# Designing a minibinder against a phosphatase-like domain

The target is a beta-lactamase hydrolase-like protein from Alphaproteobacteria that contains a phosphatase-like domain, and the sequence here may cover just one domain. Its site combines helices, neighboring loops and a little of one strand, with both charged and nonpolar side chains.

Target sequence: MWPFRRRGRPRLRKIDDRFSVTGQIHPEDLPAIAEAGFRVLVCFLCDGEERGQPDFATIAAEAARLGLTARHIPVAGLPTTSQVTAFRRTLAEAEGPVLGWCRSGARARALHAMSRRPAVPGRA

The binder has 74 residues and meets the target with two helices.

Starting design: MSEEEFDEFLEEYLQRLDELRIEFEDLVSLVKELLRKFRNGSLTELPRAYIEWMIFNFAEEFEEVAEFARRRLQ

Here is the predicted structure of the unmutated complex.
């Protein structure tokens, strides 16, 4: 199922039926991610956050080769309303489970929590 | 618990600790950057709800790891 349970690989955390979160992934991880049933991938990392981090474009190229959809919603600091809205739309439109990643998964979990509630300007 | 089971437990525990370490580092970096921006005027107010969410999220993750260890060592 999830081949990344081995040592030195990020754990997969299922958040709900549609969304799972993990830490840093690399292009060589994508075939196993596809085999696990993920069709839509969302990167919350900005390029260049860590040495050795693959650029989003590199991940997107491998995703395209495997027929997967990759989206980039790079979050630096506080997520914007547009980013939350973009993520909510991605979840709503996906035709299968979505995998999100950042360094540890915390940003992905935060955006997921924000995306489940309507934005209420001036009230929230 | 057998030696093999304990070895497996330690591997799983270390994996979870490493994930916590990364979350801790990210939380520290986040709070430091937001405070720096607030204090130098680049940010007019701190995003309290988001910071509170991140603090509570880390606390929950920490508790999850502690509970994992407690169940496995009982």
């Amino acid at each position: 199922m999830w081949p990344f349970r081995r040592r030195g690989r990020p754990r997969l955390r299922k958040i709900d039926d549609r969304f799972s979160v993990t830490g840093q992934i690399h292009p060589e991880d994508l075939p196993a991610i596809a085999e696990a049933g993920f069709r839509v991938l969302v990167c919350f990392l900005c390029d260049g956050e860590e040495r050795g981090q693959p650029d989003f474009a590199t991940i997107a190229a491998e995703a395209a080769r495997l027929g997967l959809t990759a989206r980039h919603i790079p979050v630096a600091g506080l997520p914007t309303t547009s980013q939350v809205t973009a993520f909510r739309r991605t979840l709503a439109e996906a035709e299968g489970p979505v995998l999100g990643w950042c360094r540890s998964g915390a940003r992905a979990r935060a955006l997921h929590a924000m995306s489940r509630r309507p934005a209420v300007p001036g009230r929230a | 618990m057998s030696e093999e089971e304990f070895d497996e437990f330690l591997e799983e525990y270390l994996q979870r600790l490493d994930e916590l370490r990364i979350e801790f580092e990210d939380l520290v970096s986040l709070v430091k950057e937001l405070l720096r921006k607030f204090r130098n005027g680049s940010l007019t107010e701190l995003p309290r709800a988001y910071i509170e969410w991140m603090i509570f999220n880390f606390a929950e993750e920490f508790e999850e790891v502690a509970e994992f260890a407690r169940r496995r060592l009982q």

All structures and binding outcomes here come from computer prediction, and none is measured in an experiment. Each variant is made from the best design so far and compared with it.

## The target's L78 and R103 loops

Problem: What does P47L, in the binder's second helix, do to the starting design?

Solution: The variant ranks far lower and is set aside. Binder P47 rests against L78 in a target loop, whereas the leucine variant cannot be placed reliably on the target. Leucine would ordinarily suit a nonpolar neighbor, so this contact does not explain the loss.

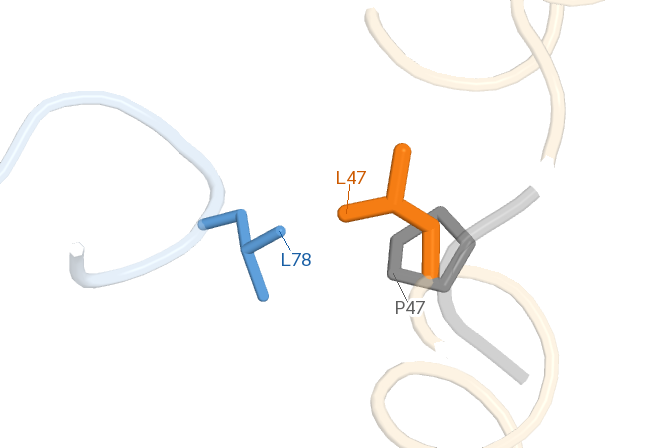
P47L is overlaid on the earlier pose near target L78, with the old side chain gray, the new one orange and target residues blue. Each close-up shows one of several predicted models, with close polar atoms joined by dashes; the discussion ignores those that don't recur across predictions.

Problem: How does the charge reversal E25K, in the first helix, fare?

Solution: It is computed to be strongly unfavorable. Binder E25 forms a salt bridge with target R103, and with lysine there the prediction settles on no clear complex. A likely reason is that attraction to the arginine becomes repulsion.

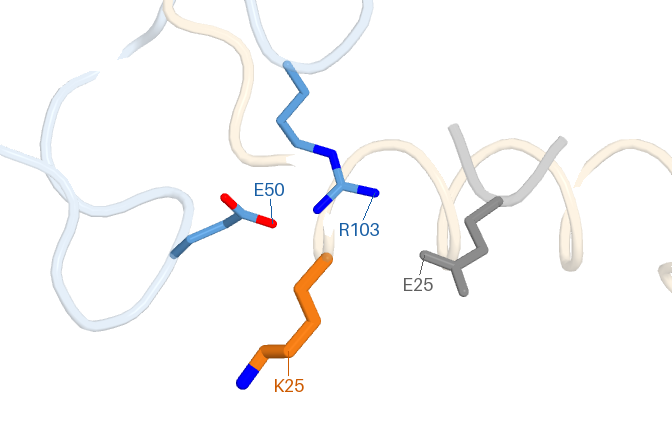
E25K is overlaid on the earlier pose beside target E50 and R103.

Problem: What happens when E23K and L30F enter the first helix together?

Solution: The result is a much poorer predicted binder, with no dependable placement. In the starting design, E23 lies against target S104 and A106, and L30 against target G77. A positive charge may be unwelcome among the site's arginines, or the phenyl ring may crowd the loop, but the two effects cannot be separated.

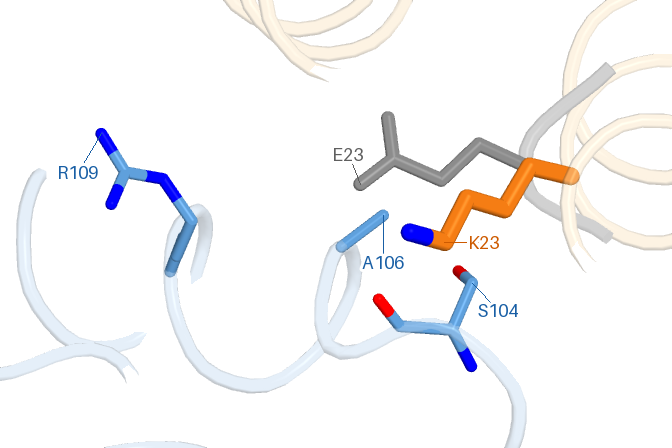
E23K is shown with target S104, A106 and R109.

Problem: What is the effect of D26W, which puts a large ring on the first helix?

Solution: The ranking is about the same, so the starting design stays. Binder D26 touches target R103 and forms a salt bridge with it, while tryptophan leans on target A106 and R107 instead. Binder E23 also loses target S104, and binder R21 comes near the like-charged R103. The new packing may roughly repay the lost charge pair.

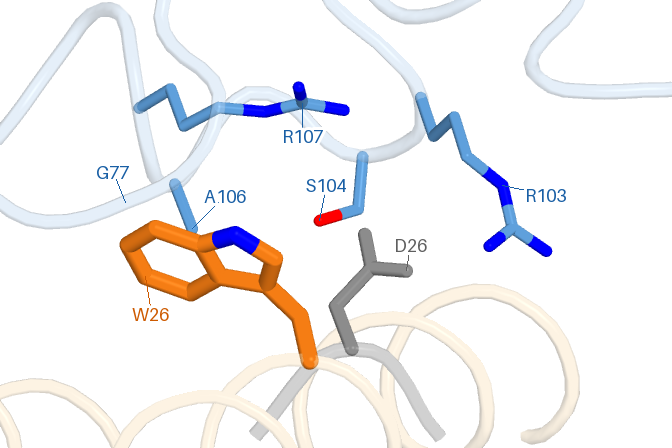
D26W is shown among target G77, R103, S104, A106 and R107.

## Around target R11 and R13

Problem: How does the design respond to D26N and E61N, which turn an acid on each helix into an amide?

Solution: It ranks far worse, and its position on the target becomes uncertain. Before the change, binder D26 pairs with target R103, and binder E61 with target R13 and R109. D26W shows that the first bridge can be traded away, so the cost may lie in removing two negative charges at once with little packing in return.

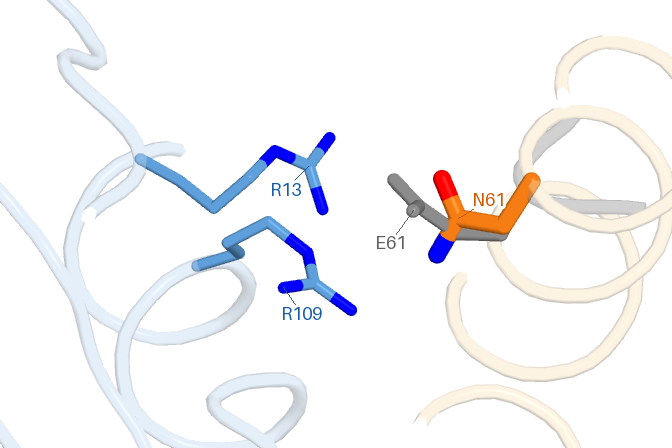
E61N is overlaid on the earlier pose with target R13 and R109.

Problem: Where does a variant with Q15E in the first helix and Y50M in the second rank?

Solution: It ranks much lower, and no trustworthy complex emerges. Binder Q15 hydrogen-bonds to the backbone of target R9 and touches R11, while binder Y50 covers target L78 and P79. Glutamate cannot donate a hydrogen bond as glutamine can, and methionine lacks tyrosine's broad ring. Either loss could matter.

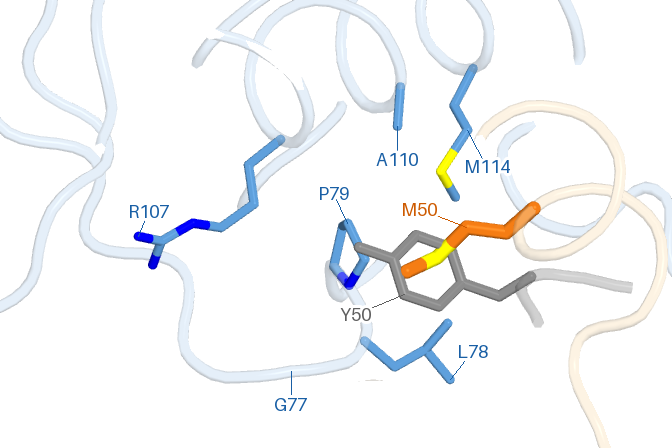
Y50M is shown with target residues including L78, P79, A110 and M114.

Problem: What follows from two lysines on the first helix, E19K and L30K?

Solution: The pair is computed to be highly unfavorable, leaving the starting design in place. Binder E19 engages target R11 through a salt bridge, packing and a hydrogen bond to its backbone, and binder L30 meets target G77. The variant has no reliable bound arrangement. Repulsion between K19 and R11 is plausible, though L30K may contribute.

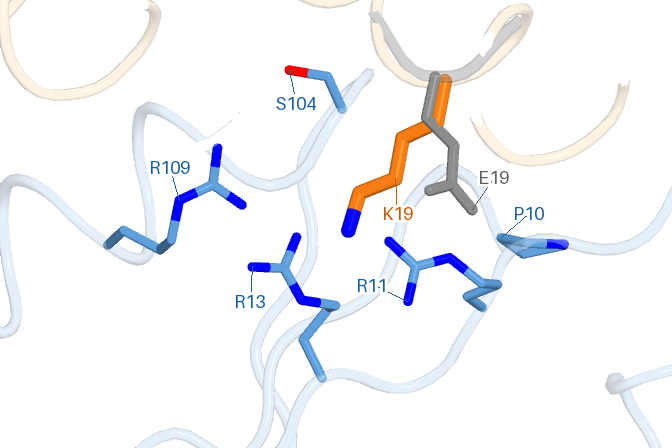
E19K is overlaid on the earlier pose near target P10, R11, R13, S104 and R109.

## The target helix from A106 to M114

Problem: What does M54R, in the binder's second helix, change?

Solution: The variant ranks far higher and becomes the best design so far. Methionine only grazes target A106 and A110, and arginine is just as lightly in touch with A106 and R107. Elsewhere, binder D26 gains a salt bridge with target R107, while also nearing the like-charged target E49. The benefit may therefore be indirect, as the arginine's own contacts do not account for it.

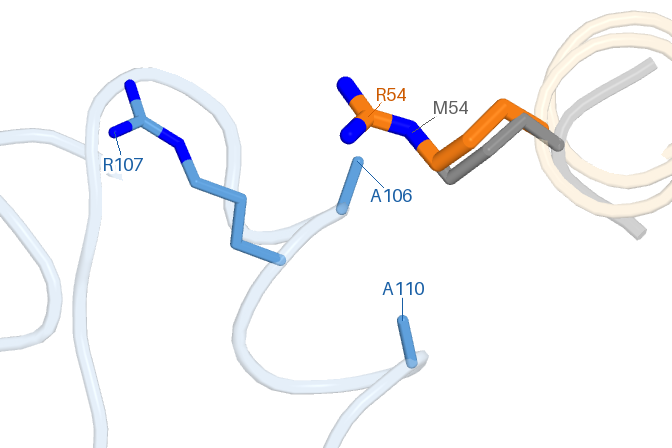
M54R is shown beside target A106, R107 and A110.

Problem: How do S29Y in the first helix and R54E in the second compare with that design?

Solution: They make a far poorer predicted binder, so R54 stays. Binder S29 hydrogen-bonds to target R103, and binder R54 brushes target A106 and R107, but the variant's contacts are too uncertain to read. Tyrosine may be too large for the serine's place, or glutamate may undo what arginine provides. Adding negative charge is evidently no guarantee at this site.

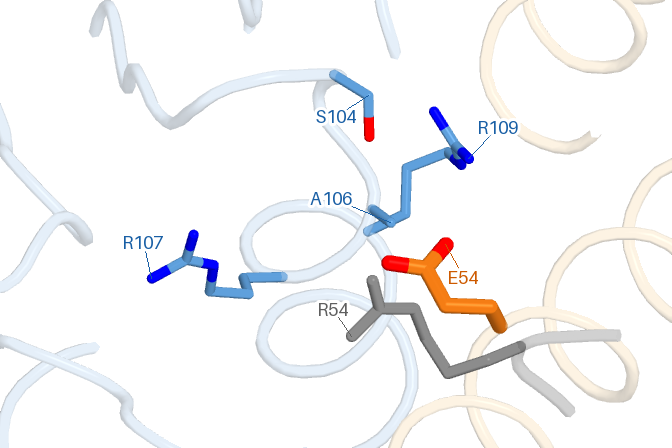
R54E is shown with target S104, A106, R107 and R109.

Problem: What comes of combining D26E in the first helix with W53I in the second?

Solution: This variant ranks better, and both substitutions are carried forward. Binder E26 keeps the bridge to target R107 and remains near E49, but no longer rests on R103. Binder W53 lies across target R109, A110 and A113, whereas the smaller isoleucine meets A110, A113 and M114, a wholly nonpolar patch.

The binder also shifts. Its L30 and E33 reach target L78 as its Y50 leaves that residue, and its R21 approaches target R103. Binder E23 loses target S104, and binder E61 loses its bridge to target R109. A closer fit between the helices may explain the gain, but neither substitution can take the credit alone.

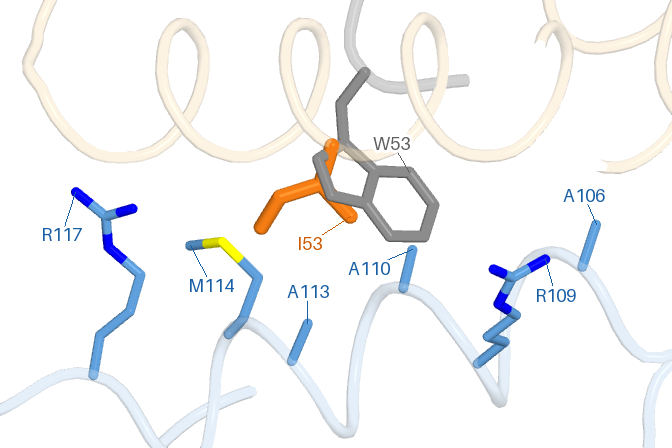
W53I is shown against target A106, R109, A110, A113, M114 and R117.

## Target L78 and R13

Problem: How does the design fare with L34V in the first helix and E61H in the second?

Solution: The pair is computed to be favorable and joins the best design so far. Valine keeps the contact that binder L34 makes with target L78. Binder E61, which by now bridges to target R11 and R13, gives way to a histidine lying against R13. A ring can stack on arginine, but the contacts do not show why this variant improves while losing salt bridges, or which substitution is responsible.

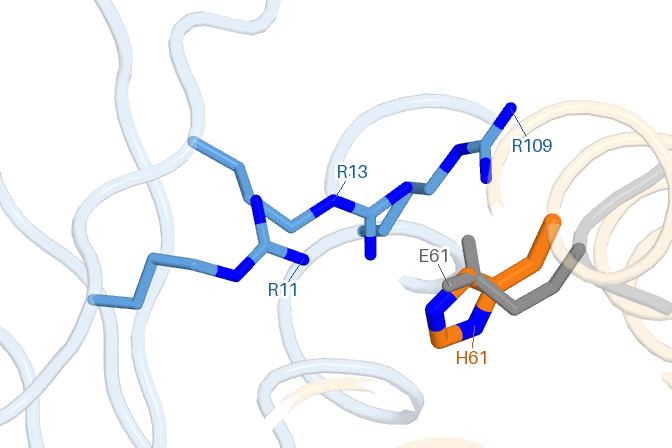
E61H is shown near target R11, R13 and R109.

Problem: What is the effect of L30N and P47D, one polar side chain on each helix?

Solution: The variant ranks about level and is not adopted. Binder L30 touches target G77 and L78, while asparagine keeps only L78, and aspartate meets L78 just as binder P47 does. Nearby, binder L46 trades target P79 for T80, binder Y50 trades target L111 for L78, and binder K37 loses L78. These exchanges may cancel out. Proline thus appears dispensable at position 47 in this setting, despite the result with leucine.

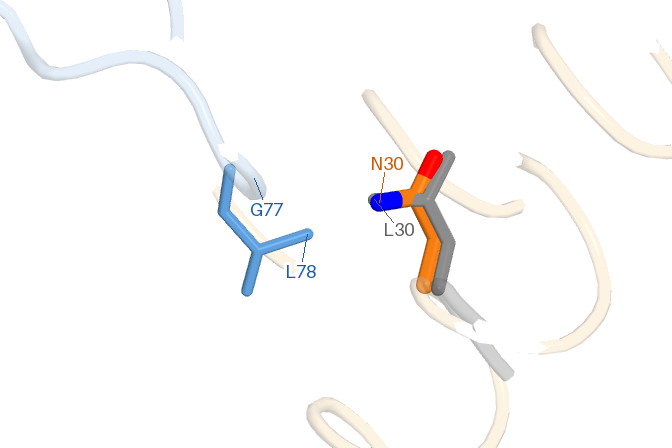
L30N is shown beside target G77 and L78.

## The M114 patch and the rim of the interface

Problem: What happens with I53Y and E64D, both in the second helix?

Solution: The variant ranks worse and is dropped. Tyrosine retains the isoleucine's contacts with target A110, A113 and M114, extends to A119, V120 and P121, and hydrogen-bonds to the backbone of R117, A119 and V120. However, the shorter acid at binder position 64 loses the salt bridge to target R13. Binder A49 also leaves target M114, while binder L46 gains target V84. The lost bridge or the bulkier ring may be to blame; either way, extra contacts need not mean a better design.

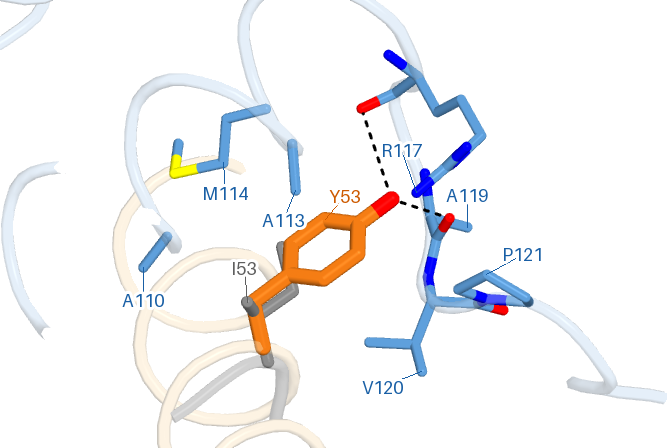
I53Y is shown with target A110, A113, M114, R117, A119, V120 and P121.

Problem: Where does E63L, in the second helix, leave the design?

Solution: Its rank is essentially unchanged, and E63 is retained. Neither glutamate nor leucine makes a lasting contact with the target, which probably explains why exchanging a charge for a nonpolar group matters so little here.

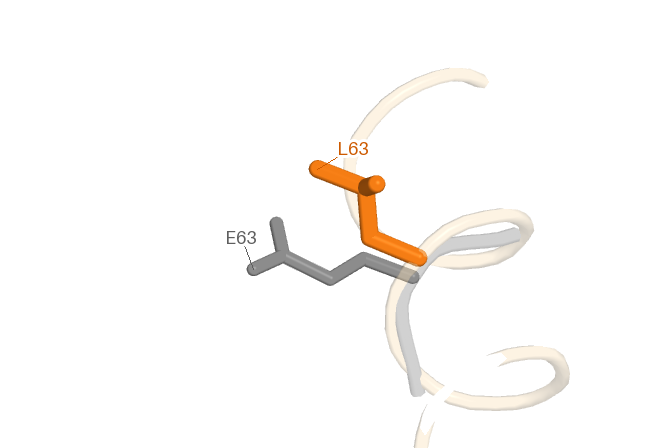
E63L is shown with no target residue close enough to draw.

Problem: What do D7S and R16F do on the first helix?

Solution: Together they give a poorer predicted binder, and neither is kept. Binder position 7 has no consistent target contact in either form. Phenylalanine lies against target R11 as binder R16 does, without the like charge, which might seem helpful. Farther away, though, binder E33 and K37 lose target L78 and binder L46 loses target P79, while binder A49 gains target R117. A looser hold on the L78 loop may outweigh any local relief.

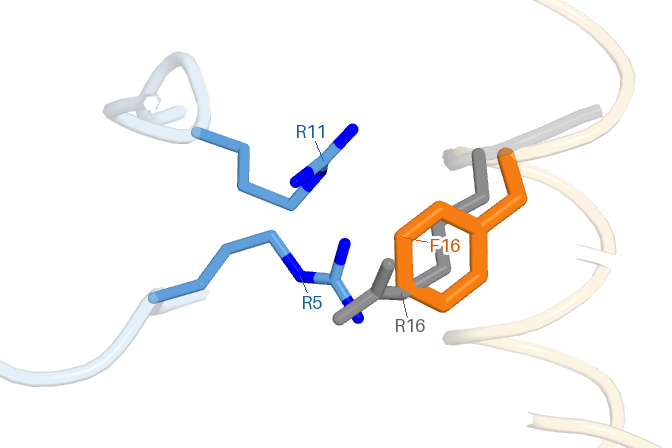
R16F is shown near target R5 and R11.

Problem: How does Y50L, in the second helix, fare on its own?

Solution: It ranks lower, so tyrosine stays. Binder Y50 spans target P79 in the loop and A110, L111 and M114 in the helix. Leucine touches L78, P79 and M114 but misses A110 and L111. Binder V34 also loses target L78, and binder L46 moves from target P79 to T80. The longer aromatic side chain seems better able to fill the space between loop and helix, a reading that also fits the variant containing Y50M.

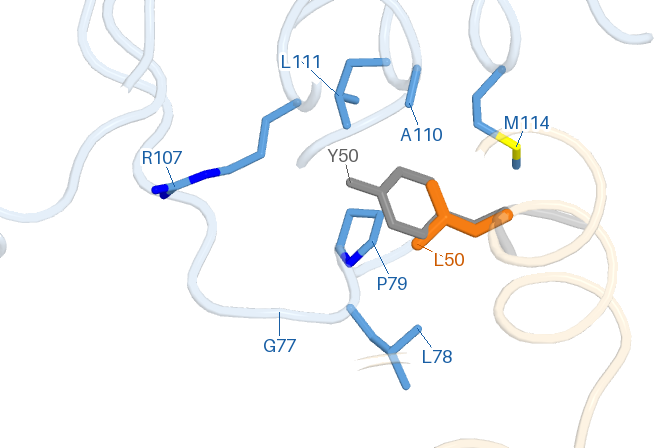
Y50L is shown among target residues including L78, P79, A110, L111 and M114.

## The whole interface

The best design overall carries D26E, L34V, W53I, M54R and E61H. It ranks far higher than the start, and its interface is predicted with confidence.

Final design: MSEEEFDEFLEEYLQRLDELRIEFEELVSLVKEVLRKFRNGSLTELPRAYIEIRIFNFAEHFEEVAEFARRRLQ

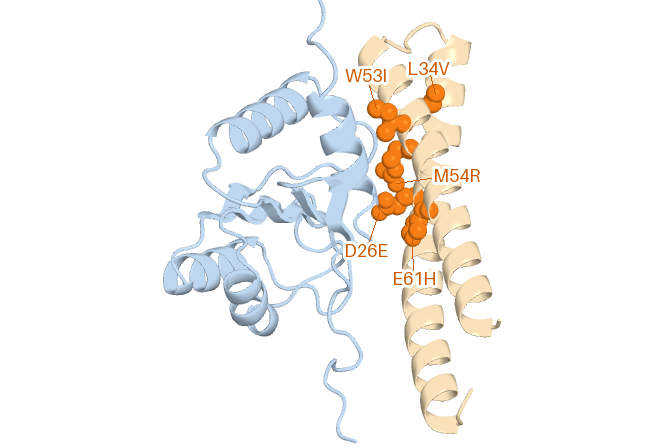
The final complex is shown with the target pale blue, the binder pale orange and the side chains that differ from the start as orange spheres.

The predictions favor a binder that covers the target's nonpolar surface at L78, P79 and A110 to M114. Binder Y50 supplies an aromatic ring across it, I53 a compact branched side chain, and L30, V34, L46 and P47 further packing, although positions 30 and 47 together accept asparagine and aspartate.

Around this patch, the favored design sets acids against target arginines: binder E19 with R11, E26 with R107, E60 with R109 and E64 with R13. Binder Q15 adds a hydrogen bond to the target backbone. Charge matching is not the whole story, since arginine at binder position 54 gives the clearest single gain, and histidine at 61 is favored in combination with V34.

The predictions argue against lysine at binder position 25 and leucine at 47 or 50. With less certainty, because these come in pairs, they also discourage lysine at 19 or 23, glutamate at 54 and a shorter acid at 64.